Q: The target is a putative endonuclease from Hymenobacteraceae: MQTQDAHYYVYIFGDKPREDVEIGIAGNLQQHVLQHKSPQTSQVAPLQKAKLVYYEHYAASEEAQTREQQIKGGGMDSAYNLIESMNPNWLDLSDTLED

The starting nanobody, numbered sequentially along its chain, is: EVQLVESGGGVVQPGGSLRLSCAASGFTFSDYTMYWYRQAAGIERELIASIDSTGFKIYVKSVKGRFTISRDNSENTMYLQMNSLRAEDTGLYYCAKPLTPHPHAPFPVNQPFGYWGQGTLVTVSS

The predicted pose of the binder on its target:
Amino acid sequence: MQTQDAHYYVYIFGDKPREDVEIGIAGNLQQHVLQHKSPQTSQVAPLQKAKLVYYEHYAASEEAQTREQQIKGGGMDSAYNLIESMNPNWLDLSDTLED
Amino acid sequence: EVQLVESGGGVVQPGGSLRLSCAASGFTFSDYTMYWYRQAAGIERELIASIDSTGFKIYVKSVKGRFTISRDNSENTMYLQMNSLRAEDTGLYYCAKPLTPHPHAPFPVNQPFGYWGQGTLVTVSS
């Protein structure tokens, strides 16, 4: 059976424009988004960075890892510019995800 | 010269099916994420589905489970199989090519796309 369903996502979570963000990799982005939005997993403190504000898709883990390091290595201003080049209003992109 | 030509639209009853095609020429089709949009009268165009250069697909919730996007890079053609059609699916359906390749970021951007086809009309009579 081919692994054509192997998917790696480089994601950025945020909240308000140009505030702190979380950059990472997930194999199941939809599940990962649900964890960031769940009140039950954060009932003692409100979740920060609950919006999916940017993502990329890769078929290979090495490509995703390389891209994640490029984004992290560019610093916060570079990450803000990347987000805004594709999503200038920092809209929550979680509604564009379907499995 | 970049050209996008949609076809396959028509009049169907609710619950019916249609298969749309987008024939592309004048660019390296396999390097681009491609998009289907639709436009009902008096409303701005809305994304319905996208497919990246490797076949990764995104659908909006209103069509998920009913529509299937696909592409054949050897034929420079993208398809939209529409099943279980509803009256709210009525509209002009467009394929779109971005100005620059975005092979890994398939979500829509807040910038004009470079090229659109002429559209193919889908009418679902209630």

A: All the structures and binding effects discussed here are computed predictions, with none measured at the bench.

Q: The first round is A105L in the binder's CDR3 loop, where Ala105 has no reliably modelled contacts. Which way does binding move, if at all?

A: Downward: predicted binding deteriorates, so the starting sequence remains the working design. Neither version can be placed confidently on the target, so contacts cannot explain the drop.

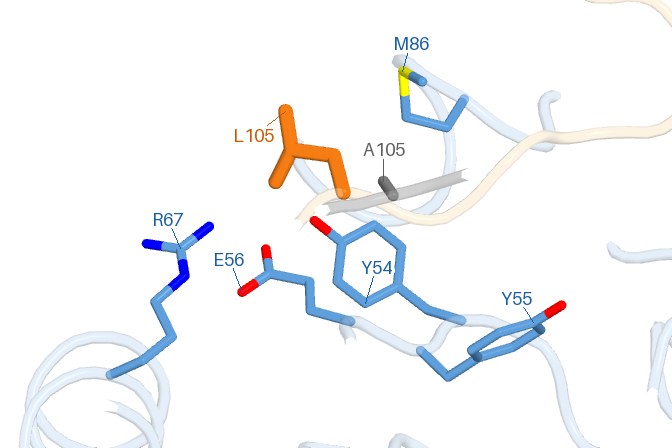
A105L near target Tyr54, Tyr55, Glu56, Arg67 and Met86, with the old side chain gray, the new one orange and target residues blue. Dashes in these pictures mark polar contacts in a single prediction; the text counts only contacts that most of the models share.

Q: Would ordering H104I with P108W, at two CDR3 positions whose partners are also unknown, give me a better binder?

A: No, a worse one is predicted. Both side chains become more hydrophobic, but the nanobody still has no settled position.

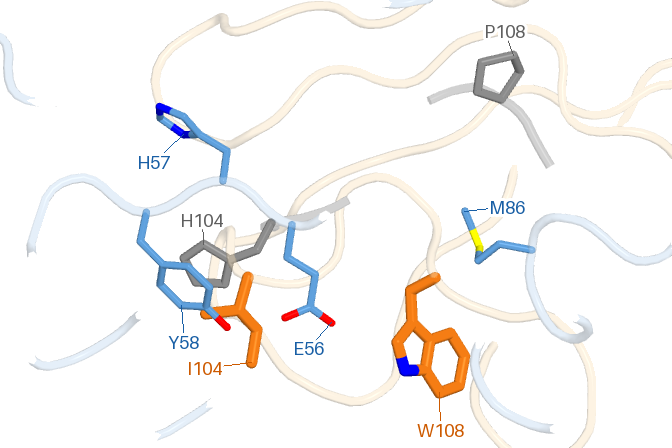
H104I and P108W near target Glu56, His57, Tyr58 and Met86.

Q: If H104M and N110Y were made in that same unplaced loop, would you call the result stronger or weaker?

A: Weaker, by prediction. Trading two polar residues for methionine and an aromatic ring yields no dependable interface to interpret.

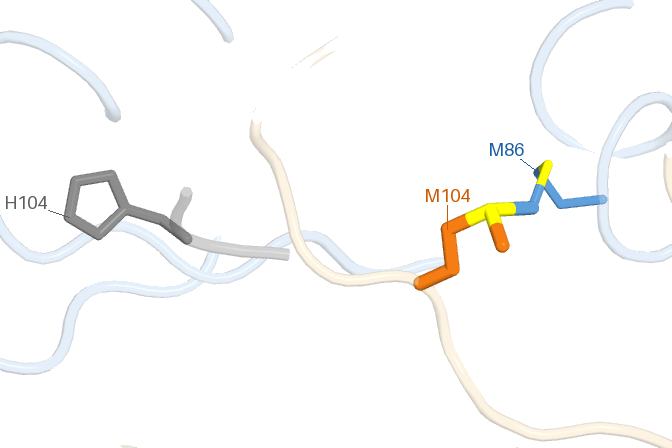
H104M near target Met86, with the old binder overlaid on the new pose.

Q: The binder's Phe107 and Pro108 have no established partners either. Does the F107Y, P108D variant bind less or more avidly?

A: Less avidly, in the model. CDR3 gains a hydroxyl and a negative charge, and its placement stays uncertain.

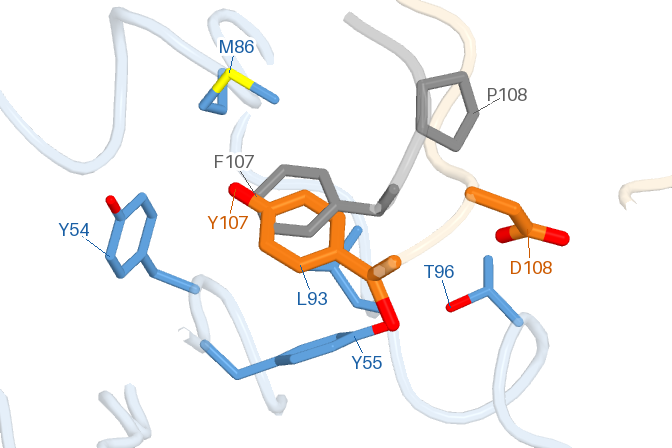
F107Y and P108D near target Tyr54, Tyr55, Met86, Leu93 and Thr96.

Q: Would it bind better or worse after H104L and F107V, which replace two CDR3 rings of undetermined contacts with aliphatic groups?

A: Worse, the prediction suggests. Again there is no trustworthy arrangement to show why, and the working design is unchanged.

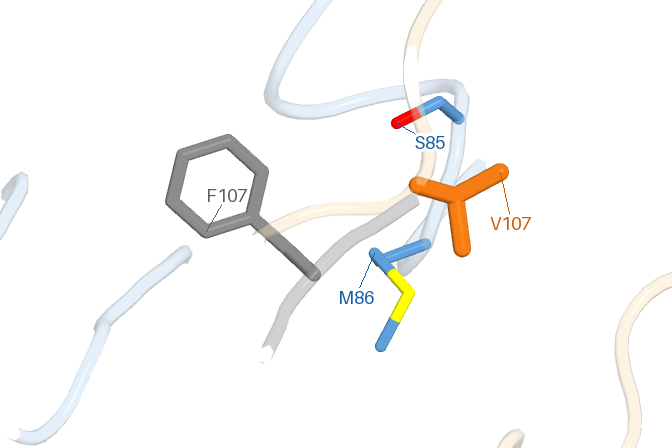
F107V near target Ser85 and Met86, with the old binder overlaid on the new pose.

Q: In CDR2, Lys57 and Ile58 likewise lack defined contacts. Do K57P and I58L render the binder less effective?

A: No, it is predicted to be more effective, and both mutations enter the working design. The nanobody now takes a definite position, with its Leu58 grazing target Tyr55 and Thr96, while its Pro57 makes no consistent contact. So little direct contact suggests an effect on loop shape, though neither mutation can be credited alone.

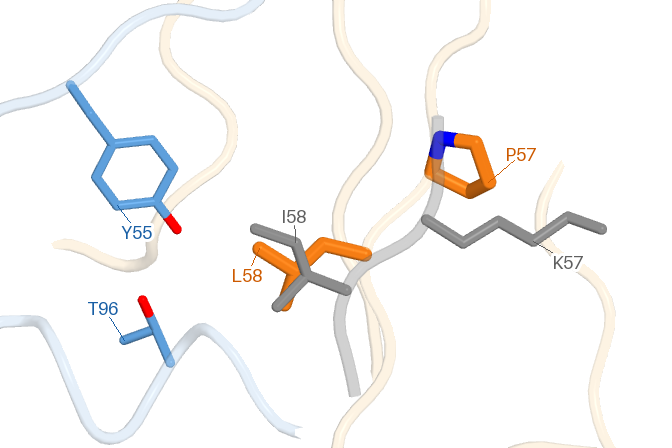
K57P and I58L near target Tyr55 and Thr96.

Q: Val109 in CDR3 now rests against target Met86. For V109P, what is the direction of any change?

A: Sharply upward: predicted binding improves greatly, and the mutation is kept. Pro109 still lies against target Met86, but its neighbors gain hydrogen bonds. Binder Asn110 bonds backbone to backbone with target Met86 and also bonds to Asn87, while binder Gln111 bonds to the backbone of target Ser85.

Proline restricts the backbone and may hold this stretch ready for those bonds. That apparently outweighs losing a bond from binder His104 to the backbone of target His57, and a contact between binder Pro108 and target Thr96.

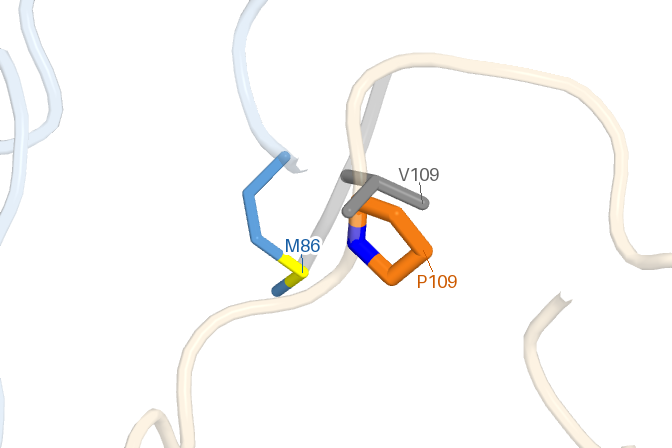
V109P beside target Met86.

Q: Binder His104 sits against target Glu56 and Tyr58 and shares a backbone-to-backbone hydrogen bond with target His57. Would ordering H104P give me a better binder?

A: No, a far worse one is predicted, with no reliable placement left. Proline has no backbone NH to donate and cannot reproduce the histidine ring's contacts, so it probably disrupts the pairing with this target strand.

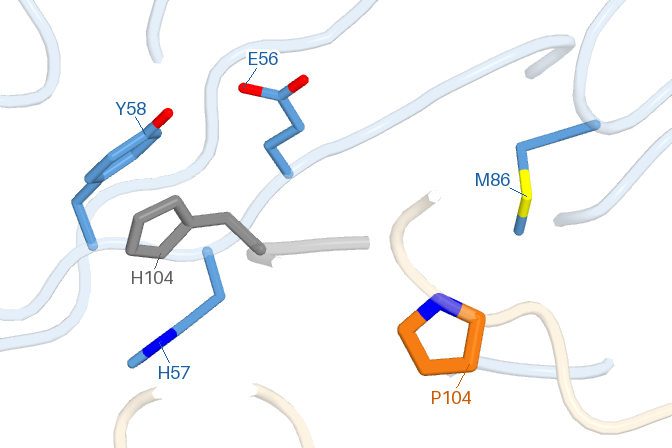
H104P near target Glu56, His57, Tyr58 and Met86, with the variant overlaid on the earlier design's pose.

Q: Leu58 in CDR2 contacts target Thr96, and Pro106 in CDR3 contacts target Tyr55. With L58A and P106M, is the result stronger or weaker?

A: Much weaker, as computed. Binder Ala58 meets target Glu98 instead, and binder Met106 only brushes target Tyr55 and His57. Hydrogen bonds appear from binder Tyr59, His102 and His104 to target Glu98, Tyr54 and His57, respectively. They seem not to repay the lost packing or proline's rigidity, though either mutation could be responsible.

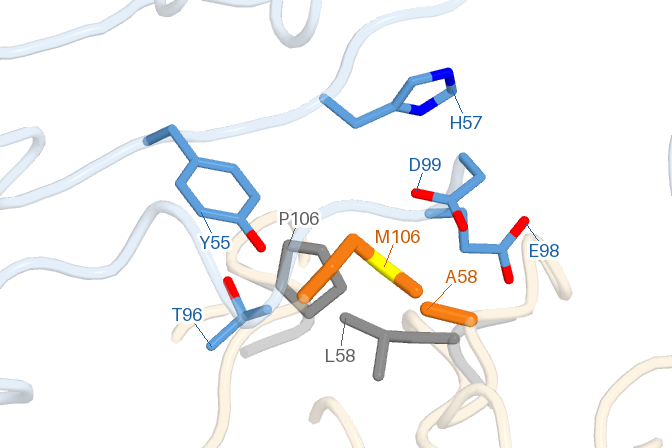
L58A and P106M near target Tyr55, His57, Thr96, Glu98 and Asp99.

Q: In CDR3, His102 hydrogen-bonds to target Ser85 and leans on Met86, while binder Phe107 nestles among target Tyr54, Tyr55, Met86, Leu93 and Thr96. Does the H102W, F107E variant bind less or more avidly?

A: Far less avidly, by prediction, and it loses its defined position. Putting a charged glutamate into a largely hydrophobic patch is probably costly, although the bulky tryptophan may contribute too.

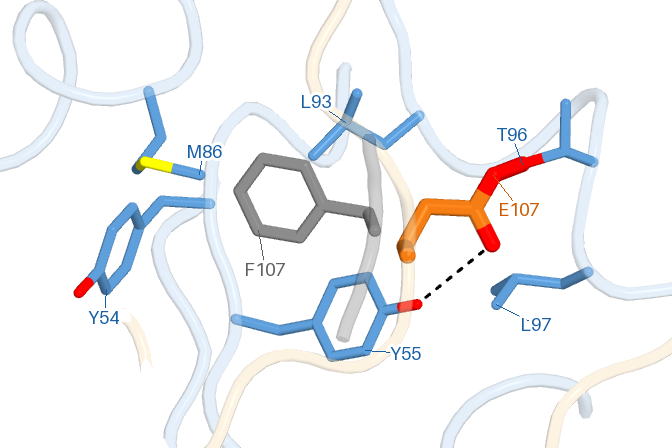
F107E among target Tyr54, Tyr55, Met86, Leu93, Thr96 and Leu97.

Q: Would it bind better or worse after H102V alone, replacing that histidine beside target Ser85 and Met86?

A: Worse, according to the model. Val102 touches target Tyr54 and Met86, and binder Gln111 gains contact with target Pro88. But valine's side chain cannot hydrogen-bond to target Ser85, which suggests that nonpolar contact alone is an incomplete substitute here.

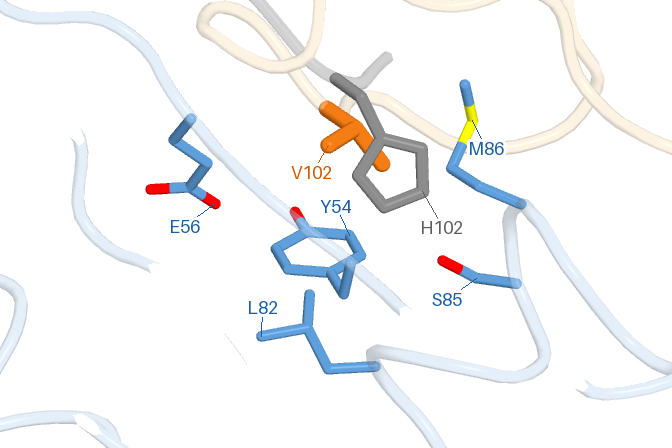
H102V near target Tyr54, Glu56, Leu82, Ser85 and Met86.

Q: Phe56 in CDR2 lies against target His7, Tyr9 and His57. Does F56Y, together with H102I at the position facing target Ser85 and Met86, render the binder less effective?

A: Yes, far less effective in the prediction. Binder Tyr56 keeps both target histidines but loses Tyr9, and binder Ile102 keeps only target Met86. The missing bond to target Ser85 is again a plausible cost, even though binder His104 regains its extra bond to the backbone of target His57. This round cannot separate the two mutations.

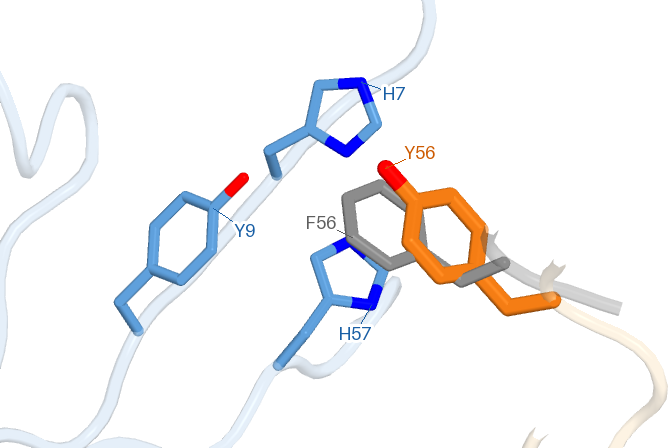
F56Y near target His7, Tyr9 and His57.

Q: F107M replaces the binder's ring amid target Tyr54, Tyr55, Met86, Leu93 and Thr96. Which way does binding go?

A: Steeply downward: predicted binding deteriorates greatly. Met107 reaches all those partners except Thr96. Binder His104 adds its bond to the backbone of target His57, and binder Gln111 meets target Pro88, without rescuing it. Being hydrophobic is apparently not enough, since a flat, rigid ring probably fills this tyrosine-lined patch better than a flexible chain.

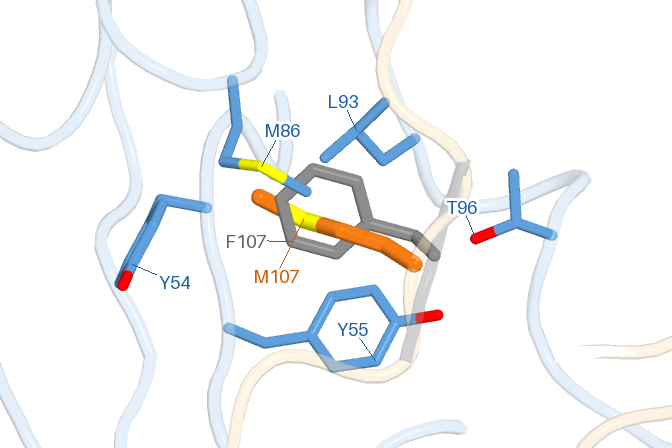
F107M among target Tyr54, Tyr55, Met86, Leu93 and Thr96.

Q: Would ordering F56S, removing the CDR2 ring that meets target His7, Tyr9 and His57, give me a better binder?

A: No, a much worse one is expected. Ser56 merely skims target His57, although binder His104 again adds its bond to that residue's backbone. Serine is probably too small to cover this cluster of aromatic side chains.

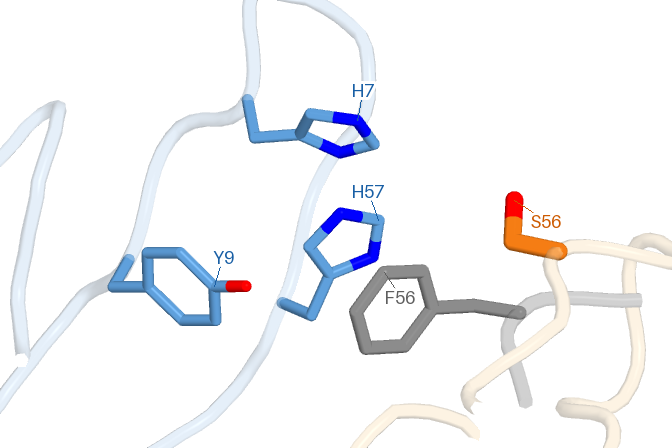
F56S near target His7, Tyr9 and His57.

Q: Also in CDR2, Asp52 only grazes target His57, and binder Ser53 has no lasting contact. Would you call the result of D52G and S53G stronger or weaker?

A: Stronger, as modelled, and both join the working design. Neither glycine holds onto the target, but the backbone of binder Tyr59 now bonds to target Glu98, and binder His104 adds its bond to the backbone of target His57. Glycine's small size and flexibility may let CDR2 settle more comfortably. Both bonds also appear in losing variants, so they cannot be the whole explanation.

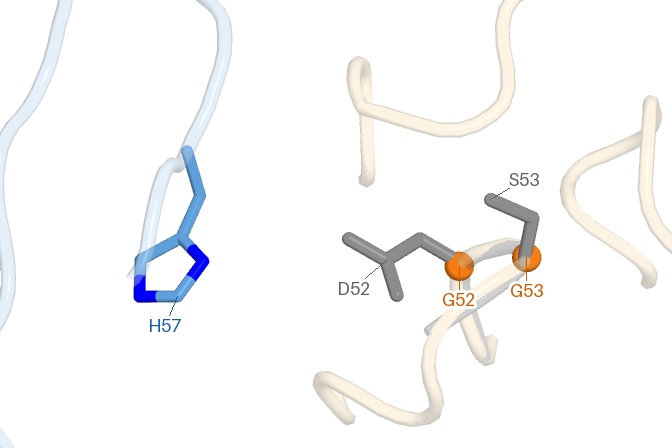
D52G and S53G near target His57.

Q: In CDR3, Thr100 lightly touches target Ser85 and Met86, while binder His104 lies against target Glu56 and Tyr58 and bonds to the His57 backbone. Does the T100V, H104D variant bind less or more avidly?

A: Far less avidly, in the prediction, with no dependable placement. Aspartate removes the ring and would put a negative charge near target Glu56, which may repel it. A contribution from the valine cannot be excluded.

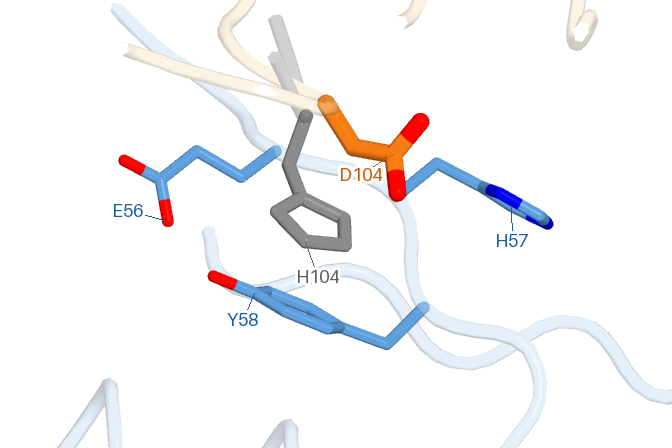
H104D near target Glu56, His57 and Tyr58.

Q: Binder Ala105 skims target Tyr54, Tyr55, Glu56 and Met86, and binder Phe107 fills the patch running from those tyrosines to target Leu93 and Thr96. Is binding better or worse after A105V and F107P?

A: Much worse, the model indicates. Val105 presses against target Tyr54, but binder Pro107 reaches only target Tyr55 and Thr96. Binder Leu58, Lys64 and Asn110 also lose their packing against target Thr96, Glu98 and Asn87, respectively. Removing the ring probably loosens the wider interface, though the valine's effect is not isolated.

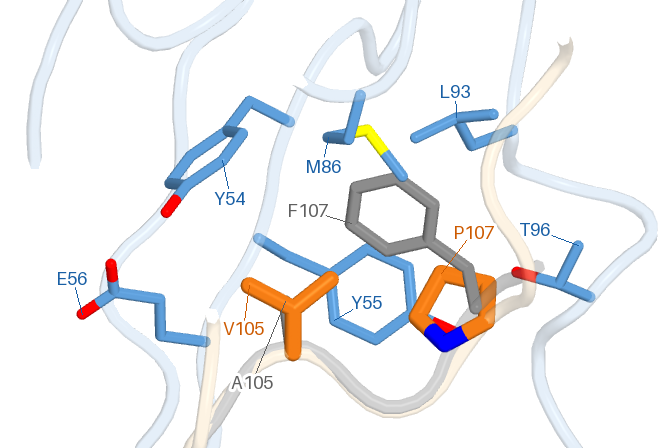
A105V and F107P near target Tyr54, Tyr55, Glu56, Met86, Leu93 and Thr96.

Q: Binder Phe56 now contacts target His7 and His57, while binder His102 bonds to target Tyr54 and Ser85 and rests on Met86. Do F56Y and H102R render the binder less effective?

A: No, it is predicted to be about equally effective, so the working design stands. Tyr56 adds contact and a hydrogen bond with target Tyr9. Binder Arg102 lies along target Leu82 and Met86, losing the Tyr54 bond but keeping the one to Ser85. Binder Thr100 gains contact with target Ser85, while binder Lys64 loses its packing against target Glu98.

The contrast with F56Y plus H102I supports a role for the Ser85 bond, although the working design differs between those rounds.

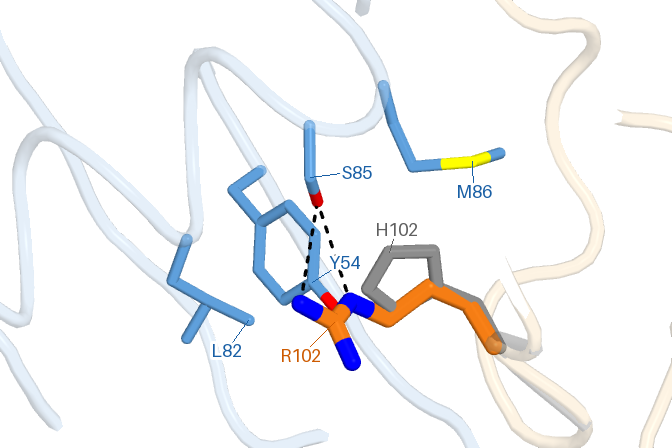
H102R near target Tyr54, Leu82, Ser85 and Met86.

Q: Which design comes out best overall?

A: The one carrying D52G, S53G, K57P, I58L and V109P. It has a confidently modelled interface and is predicted to bind far better than the start: EVQLVESGGGVVQPGGSLRLSCAASGFTFSDYTMYWYRQAAGIERELIASIGGTGFPLYVKSVKGRFTISRDNSENTMYLQMNSLRAEDTGLYYCAKPLTPHPHAPFPPNQPFGYWGQGTLVTVSS

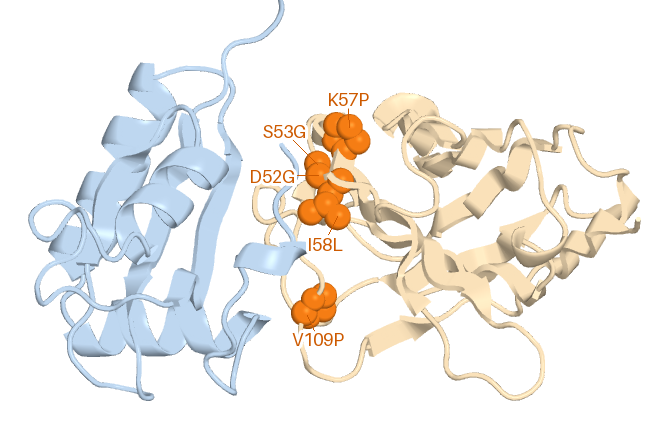
The whole final complex, with the target pale blue, the binder pale orange and side chains that differ from the start as orange spheres.

Q: What does this target want from a binder?

A: The predictions favor aromatic rings at two binder positions: Phe107 in the target patch of Tyr54, Tyr55, Met86, Leu93 and Thr96, and Phe56, or possibly tyrosine, against target His7 and His57. They also favor binder His104 paired with the target strand at His57, and a side chain at binder position 102, histidine or perhaps arginine, that bonds to target Ser85 while covering Met86.

Around these, binder Leu58 and Pro106 cover target Thr96 and Tyr55, and binder Asn110 and Gln111 hydrogen-bond along target Ser85 to Asn87. Target Glu98 takes a bond from the backbone of binder Tyr59 and a salt bridge from framework Lys64. The predicted gains seem to come mainly from loop shape, through the binder's Pro109 and its paired CDR2 mutations.

The predictions disfavor replacing the binder's Phe107, even with methionine, shrinking its Phe56 to serine, putting proline at position 104 or making position 102 purely aliphatic.